# Side-chain swaps in a minibinder against TraJ

The target is protein TraJ from Enterobacteriaceae.

Target sequence: MCALDRRERPRNSQSVNKYILSVQDIYRNSPVPVCVRNQNRKILYANGAFIELFSKEDQPLSGESYIRYQVEVYLSSLELECQSLGHGSAFCRRFNFHGEIYQIRMENISFDSNESVVLWQINLFPDYPFFCKMIV

Starting binder sequence: MKSEELLEIIRSGDLEEAIRKTISKEELEELLKEAIVVGSPDDGRAAAFYPKTRIILAAVRKGDRFLAQLNPVTEDNIIILPN

Folding the sequences together gives this model.
Amino acid sequence: MCALDRRERPRNSQSVNKYILSVQDIYRNSPVPVCVRNQNRKILYANGAFIELFSKEDQPLSGESYIRYQVEVYLSSLELECQSLGHGSAFCRRFNFHGEIYQIRMENISFDSNESVVLWQINLFPDYPFFCKMIV
Amino acid sequence: MKSEELLEIIRSGDLEEAIRKTISKEELEELLKEAIVVGSPDDGRAAAFYPKTRIILAAVRKGDRFLAQLNPVTEDNIIILPN
Repeated sequence: MCALDRRERPRNSQSVNKYILSVQDIYRNSPVPVCVRNQNRKILYANGAFIELFSKEDQPLSGESYIRYQVEVYLSSLELECQSLGHGSAFCRRFNFHGEIYQIRMENISFDSNESVVLWQINLFPDYPFFCKMIV
Repeated sequence: MKSEELLEIIRSGDLEEAIRKTISKEELEELLKEAIVVGSPDDGRAAAFYPKTRIILAAVRKGDRFLAQLNPVTEDNIIILPN
């Protein structure tokens, strides 16, 4: 009996474009904010709920543009962490945005073309009873 | 040194696509001096925004070093829309 060669996490055999169409079919009308970004952080797809969430007006504070970018750079660091863990890796984190706490799930999906994307799914608390402002 | 190369890109804004480099903690700390920073290298994750050239830096610990990525900010990669 020959030993079977087992791959731990097979890559997605679809093209990136076919994957995006499937995400669109599932989430276009969903109230759950969803987006897909590539390795260069280009948004390949975002549903209406995602656009609505992140179209909220910045606070007209002191002109500190870093406030409006703090969430962007934080989520980008989470995305990089997700990508560094390899295909099929996923995790959940929390972030504050306009006074609300959200949970974001990021999943890294690699394709046979050596392209990869990260799927984002965002939920408004209270899926979890733990509130932690110490989450970077 | 890699921090000098990355600093030149940050200061010029001459960046069309993502650049990924593995750098030391000290090199990362040098990059962060000129930025609006979130997190800390000591926590194993840091990110920064450079408002003059509109570049985002993200960095995560990998062993003794950091994986760092620079991206330009464009309309198709920013999630928080300007008003």

Every structure here is computed, and every outcome comes from comparing predicted interfaces rather than from measurement.

## Ala18Asp, Leu81Pro and Pro82Val

What happens when the binder's loops take Ala18Asp, Leu81Pro and Pro82Val? The variant ranks lower, so the starting sequence remains the working design.

Binder Ala18 rests against target Asn40, the backbone of binder Leu81 hydrogen-bonds to target Arg68, and binder Pro82 grazes that arginine. The variant cannot be placed reliably, so its contacts are unknown. A proline at 81 may restrict the backbone shape that reaches Arg68.

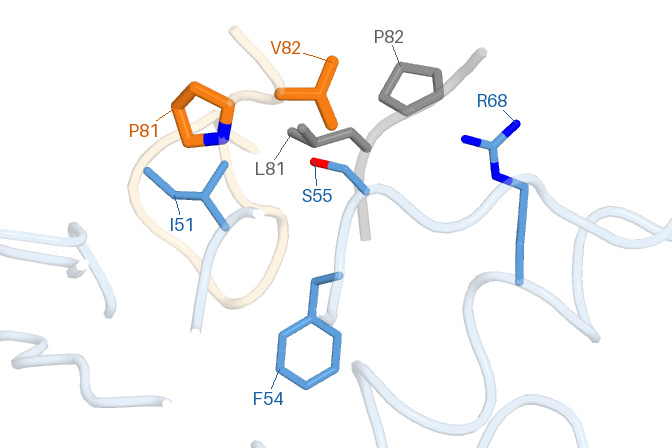
Pro82Val and Leu81Pro are overlaid on the earlier pose near target Phe54 and Arg68, with old side chains gray, new ones orange and target residues blue. Each close-up shows one of several predicted models, with close polar atoms joined by dashes; some don't hold up in repeat predictions, and the text doesn't count them.

## Ala47Gly, Arg65Thr and Asn71Asp

How do the strand swaps Ala47Gly, Arg65Thr and Asn71Asp fare? They bring a large predicted gain, and all three enter the working design.

Binder Asn71 hydrogen-bonds to target Arg41 and the backbone of target Asn40. Aspartate keeps the packing against Arg41 and trades those bonds for a salt bridge, pairing opposite charges. Binder Ala47 presses on target Val73, which glycine only brushes, and binder position 65 has no lasting contact in either form. The charge pair may help, as may the extra room beside the valine, but neither effect is isolated.

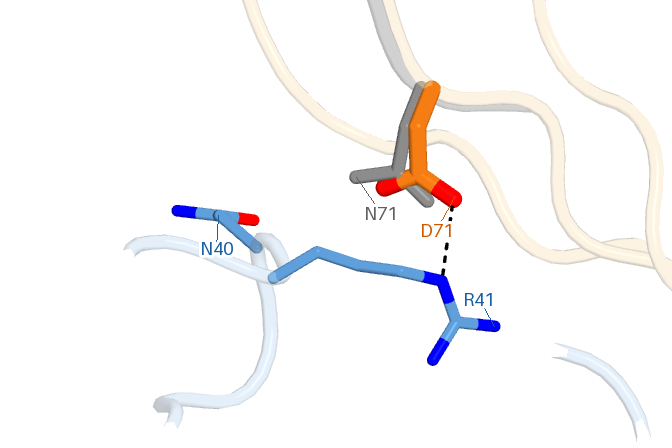
Asn71Asp is shown with target Asn40 and Arg41.

## Glu17His, Ile78His and Ile80Glu

What follows from Glu17His, Ile78His and Ile80Glu, all in binder loops? Predicted affinity falls, and the swaps are dropped.

Binder Ile78 lies against target Glu72; histidine adds a hydrogen bond there and reaches target Tyr69. Binder Ile80 nestles among target Phe54, Arg68 and Phe97, whereas glutamate forms a salt bridge with the arginine and leaves both rings. Binder Leu81 newly meets target Ile51, and binder position 17 stays out of steady contact. The lost hydrophobic packing plausibly outweighs the added bonds.

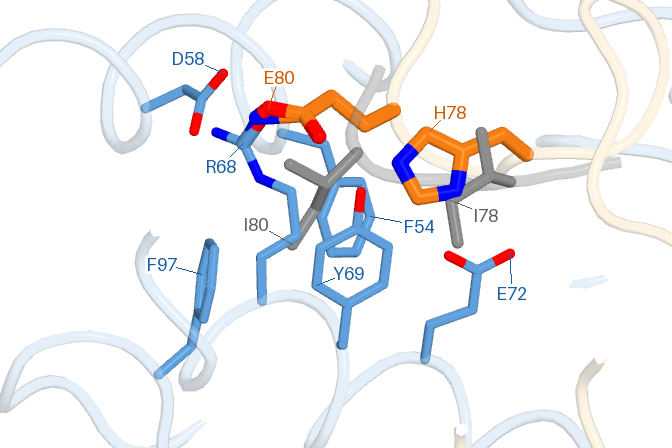
Ile80Glu and Ile78His appear with target Phe54, Arg68, Tyr69, Glu72 and Phe97.

## Ile36Val, Leu57Arg and Lys62Leu

Where does a variant with Ile36Val, Leu57Arg and Lys62Leu rank? Far lower than the working design, and without a dependable placement.

In the binder's strands, Ile36 contacts target Tyr66, Leu57 skims target Val73, and Lys62 hydrogen-bonds to the backbone of target Ser84. A leucine side chain cannot donate that bond, valine has less reach, and arginine puts charge in a hydrophobic position. Any of these could contribute.

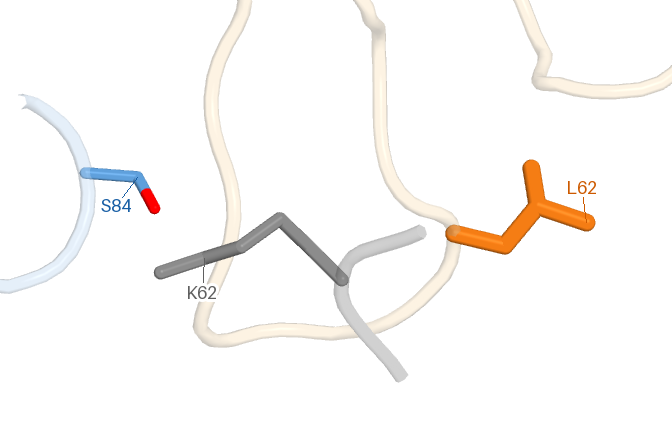
Lys62Leu is overlaid on the earlier pose beside target Ser84.

## Ala59Pro, Val73Ala and Asp76Asn

What do Ala59Pro, Val73Ala and Asp76Asn do together? The predicted loss is large, and no trustworthy complex emerges.

In the working design, binder Val73 leans on target Tyr69 from a loop, while binder Asp76 touches target Lys42 and pairs backbones with target Ile43. Binder Ala59 hardly reaches target Leu80, but it lies in a strand. Proline lacks the backbone hydrogen used in strand pairing, so the fold itself may suffer.

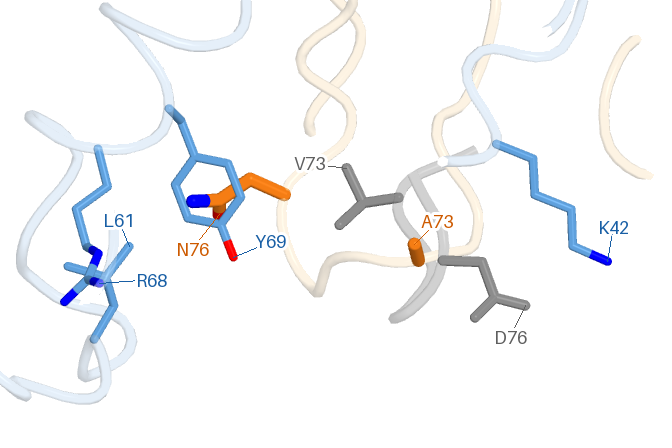
Asp76Asn and Val73Ala are superimposed on the earlier pose near target Lys42 and Tyr69.

## Ile36Glu, Ala48Val and Asn77Gly

How does the binder respond to Ile36Glu, Ala48Val and Asn77Gly? Its predicted affinity falls sharply, and its position on the target becomes uncertain.

Glutamate puts a charge where binder Ile36 meets the ring of target Tyr66. Binder Asn77 lies against target Arg41 and bonds through its backbone to target Arg37, and glycine could loosen this loop. Binder Ala48, in a strand, only grazes target Val73, so the contacts say little about that swap.

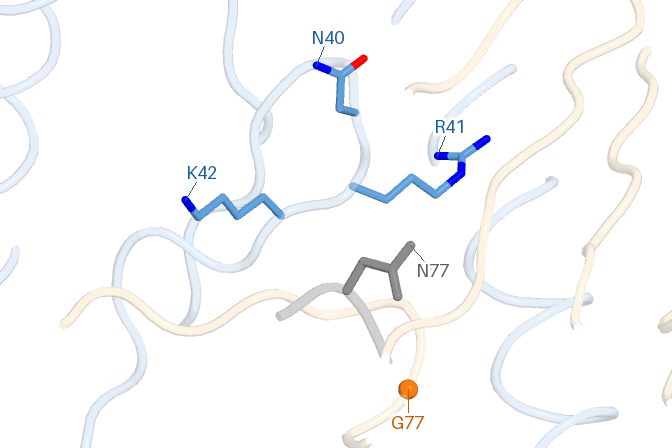
Asn77Gly is laid onto the earlier pose with target Asn40, Arg41 and Lys42.

## Phe49Tyr, Ile78Gly and Pro82Val

Which way do Phe49Tyr, Ile78Gly and Pro82Val move the design? It ranks lower, so none is kept.

From its strand, binder Phe49 touches target Tyr66 and Tyr69, but tyrosine retains only Tyr69. Glycine at binder position 78 gives up most of the contact with target Glu72. Binder Pro82 rests on target Leu61 in the working design, while valine finds no regular partner. Thinner packing across these sites is the likely cause.

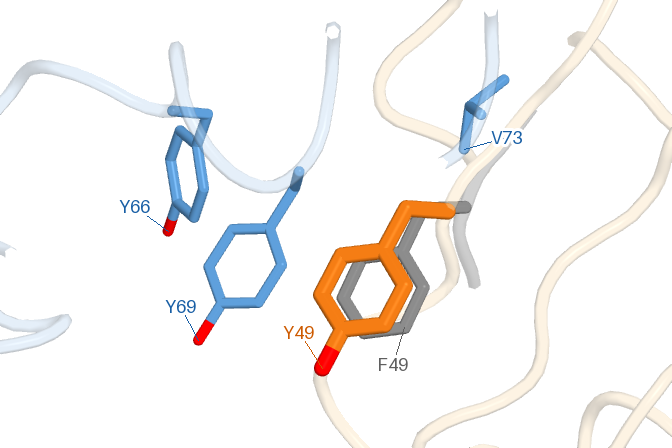
Phe49Tyr is shown with target Tyr66, Tyr69 and Val73.

## Glu17Ile, Phe49Asp and Val73Ile

What about Glu17Ile, Phe49Asp and Val73Ile? The result is a large predicted loss, with no reliable binding geometry.

Aspartate replaces the binder ring that meets target Tyr66 and Tyr69 with a small charged group that is costly to bury. That makes it the leading suspect, although binder Val73 also contacts Tyr69 and grows bulkier here. Binder Glu17 has no steady contact to lose.

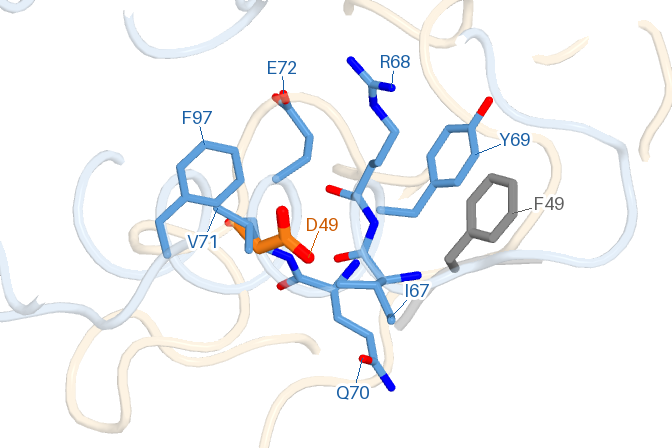
Phe49Asp is overlaid on the earlier pose with target Arg68, Tyr69, Gln70 and Glu72.

## Phe49Tyr, Ala68Ser and Leu81Pro

How does Phe49Tyr fare alongside Ala68Ser and Leu81Pro? This variant ranks far lower and cannot be positioned with confidence.

Beforehand, binder Phe49 engages target Tyr66 and Tyr69, while binder Ala68 and Leu81 merely brush target Leu80 and Arg68, respectively. Phe49Tyr and Leu81Pro each appear in an earlier predicted loss, which casts suspicion on the added hydroxyl and the stiffened tail without separating them.

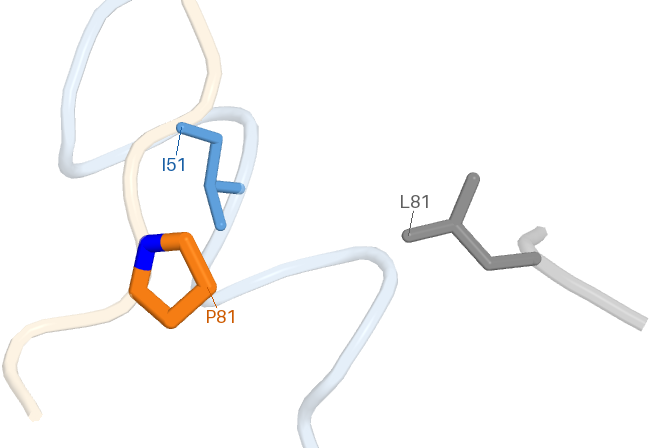
Leu81Pro is superimposed on the earlier pose beside target Ile51.

## Leu67Pro, Val73Leu and Ile78Leu

What comes of Leu67Pro, Val73Leu and Ile78Leu? Predicted affinity falls steeply, leaving no credible arrangement to inspect.

Binder Leu67 sits in a strand against target Leu80, so proline could disturb both the sheet and a hydrophobic contact. The loop swaps are chemically milder, though they reshape the binder side chains that meet target Tyr69 and Glu72.

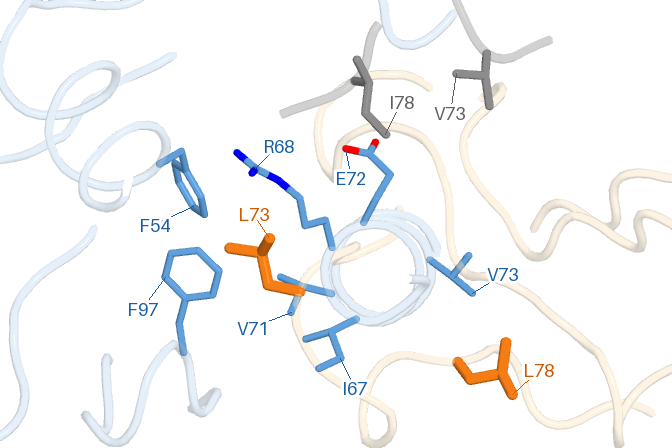
Ile78Leu and Val73Leu are laid onto the earlier pose with target Phe54, Arg68, Val71 and Glu72.

## Gly47Ala, Arg54Asp and Ile78Leu

Where do Gly47Ala, Arg54Asp and Ile78Leu leave the binder? With a predicted loss, so the working design stands.

Alanine at binder position 47 restores packing against target Val73. Binder Arg54 hydrogen-bonds from its strand to target Tyr69, but the shorter aspartate holds no contact. Binder position 78 stays against target Glu72. The missing bond could explain the result, as could a preference for glycine at 47; a regained contact need not be a benefit.

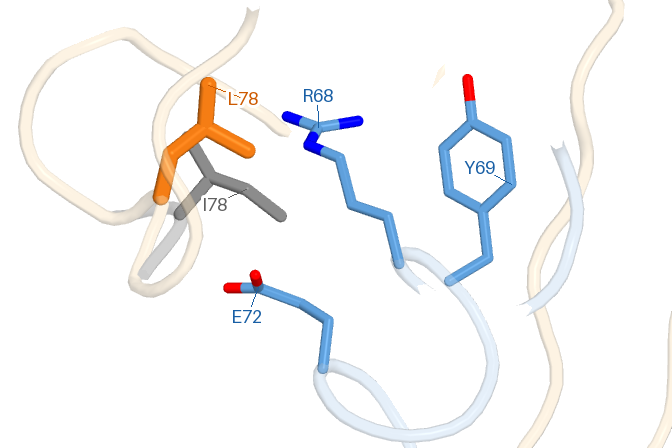
Ile78Leu appears with target Arg68, Tyr69 and Glu72.

## Arg45Asn, Lys62Asn and Asn77Asp

What is the effect of Arg45Asn, Lys62Asn and Asn77Asp? The variant ranks much lower, and its contacts cannot be trusted.

Binder Arg45 extends from a strand across target Ser77 and Leu78 and forms a salt bridge with target Glu81. Asparagine has neither that reach nor that charge, and at binder position 62 it may fall short of target Ser84. Placing an acid at binder position 77, next to target Arg41, does not rescue the combination.

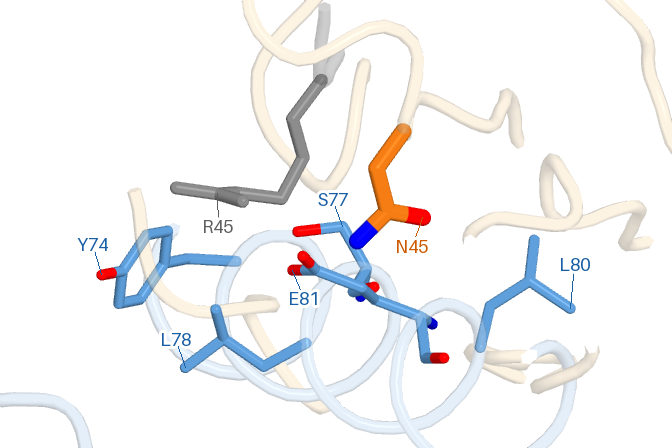
Arg45Asn is overlaid on the earlier pose near target Ser77, Leu78 and Glu81.

## Arg54Lys, Asp76Trp and Pro82Phe

How do Arg54Lys, Asp76Trp and Pro82Phe compare with the working design? They give a heavy predicted loss and an unresolved placement.

Lysine keeps the charge of binder Arg54 but may miss its bond to target Tyr69. Tryptophan could crowd the backbone pairing between binder Asp76 and target Ile43, and phenylalanine adds bulk where binder Pro82 meets target Leu61.

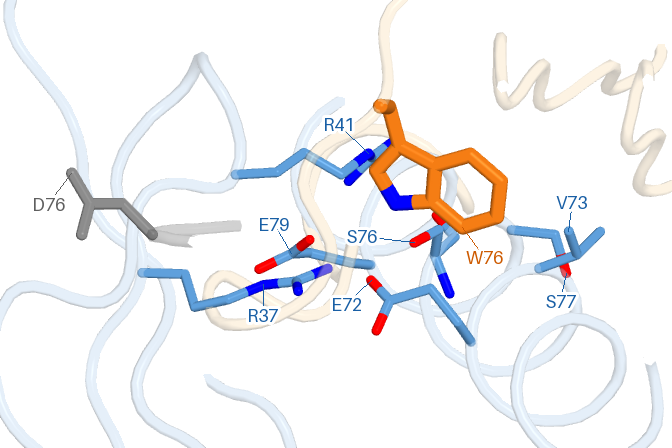
Asp76Trp is superimposed on the earlier pose with target Arg37, Arg41 and Glu72.

## Phe49Ser, Ala68Leu and Val73Asn

What if the binder carries Phe49Ser, Ala68Leu and Val73Asn? Predicted affinity falls a long way, and no convincing complex is modelled.

Binder Phe49 and Val73 both lie against target Tyr69, so making both polar probably strips that ring of its hydrophobic partners. Binder Ala68 scarcely meets the target, and the contacts do not reveal what leucine does there.

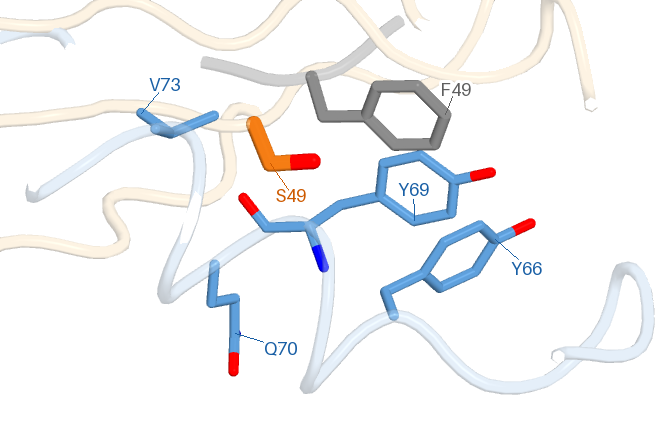
Phe49Ser is laid onto the earlier pose with target Tyr66, Tyr69, Gln70 and Val73.

## Ala18Leu, Arg45Glu and Ala68Met

Where does the combination of Ala18Leu, Arg45Glu and Ala68Met land? It ranks far lower, with its placement in doubt.

Binder Arg45 lies near the like charge of target Arg93, so an acid might seem attractive. Yet glutamate would turn the salt bridge with target Glu81 into a repulsion, which may matter more. Enlarging binder Ala18 and Ala68, beside target Asn40 and Leu80, could also contribute.

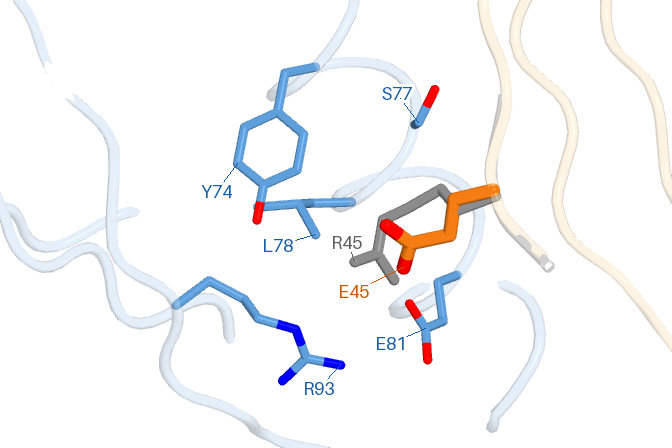
Arg45Glu is shown with target Ser77, Leu78, Glu81 and Arg93.

## Arg20Lys, Ala68Gly and Asp71Thr

What do Arg20Lys, Ala68Gly and Asp71Thr bring? Predicted affinity is essentially unchanged, and the working design is retained.

Binder Arg20 hydrogen-bonds from its strand to target Gln83, whereas lysine only skims Gln83 and target Leu80. Binder Gly68 holds no contact. Threonine at binder position 71 replaces the salt bridge to target Arg41 with a hydrogen bond, and binder Gln69 gains its own bond to that arginine. Neutral partners can apparently stand in for the charge pair.

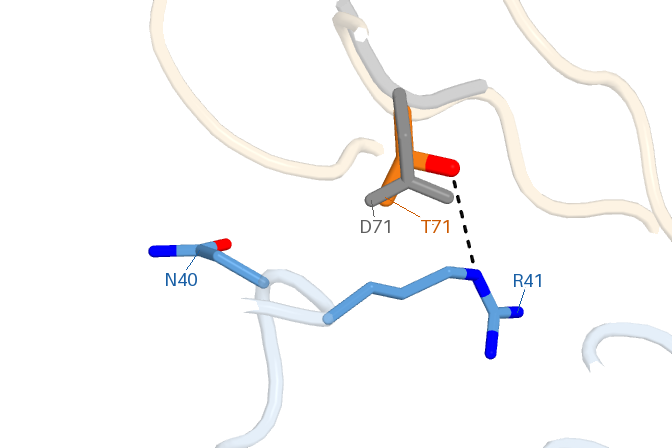
Asp71Thr appears with target Asn40 and Arg41.

## Arg20Lys, Ile79Ala and Pro82Ile

How does Arg20Lys fare with Ile79Ala and Pro82Ile? The variant ranks higher, and all three swaps join the working design.

Binder Ile79 contacts target Phe50, Phe54, Glu72 and Trp120, with a backbone hydrogen bond to Glu72. Alanine sits against just target Ile43 and Phe50. Binder Lys20 again gives up the bond to target Gln83, Ile82 lacks the proline's contact with target Leu61, and binder Asn77 loses its bond to target Arg37.

These mostly lost contacts do not explain the predicted gain. The smaller residue may let the tail settle differently, since binder Ile78 now pairs backbones with target Arg41 and the backbone of binder Ile80 bonds to target Arg68 and Glu72.

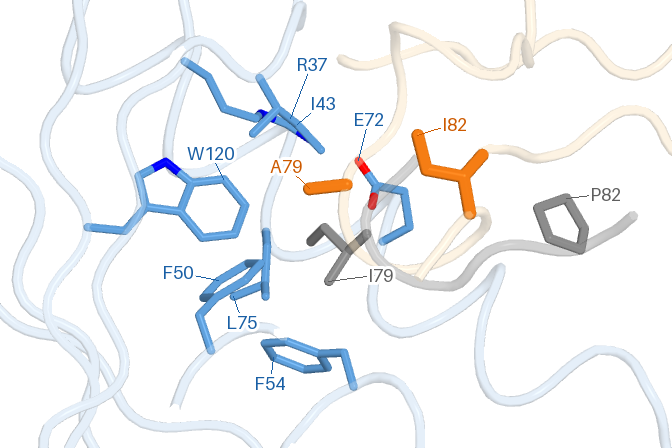
Ile79Ala and Pro82Ile are shown with target Ile43, Phe50, Phe54, Glu72 and Trp120.

## The resulting design and what TraJ wants

The best design overall carries Arg20Lys, Ala47Gly, Arg65Thr, Asn71Asp, Ile79Ala and Pro82Ile. It ranks far higher than the start, and its interface is predicted with confidence.

Final binder sequence: MKSEELLEIIRSGDLEEAIKKTISKEELEELLKEAIVVGSPDDGRAGAFYPKTRIILAAVRKGDTFLAQLDPVTEDNIAILIN

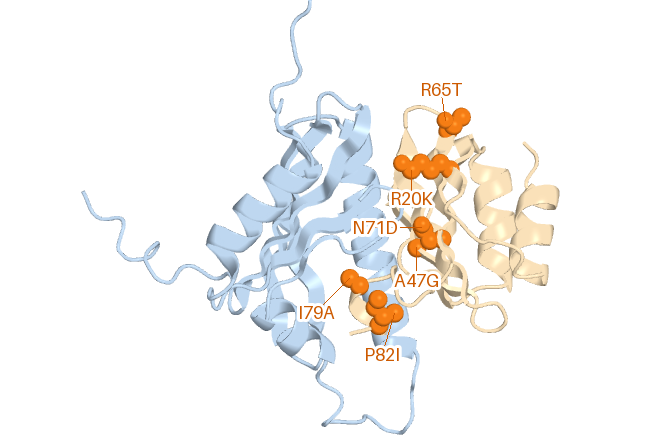
The whole final complex shows the target in pale blue and the binder in pale orange, with side chains that differ from the start as orange spheres.

Because the swaps come in groups, each positional preference is an inference. The predictions favor a hydrophobic sheet face against the target's helical surface: binder Ile36 and Phe49 at target Tyr66, Phe49 also at Tyr69, binder Val38 and Ile56 at target Val73, and binder Ala58, Val60 and Leu67 at target Leu80. Glycine suits binder position 47 within that face.

Around it, they favor long, positive binder side chains at 45 and 62, facing target Glu81 and Ser84. Target Arg41 is served by aspartate at binder position 71, or comparably by threonine with help from Gln69. In the binder's tail, they favor isoleucine at 78, a small residue at 79 and a hydrophobic one at 80 against target Phe54, with Asp76 pairing backbones with target Ile43.

The predictions disfavor variants that put proline in the binder's strands or at 81, make 36, 49 or 80 more polar, remove the positive charge at 45 or 62, or add a bulky ring at 76. Extra contacts alone do not guarantee a predicted gain.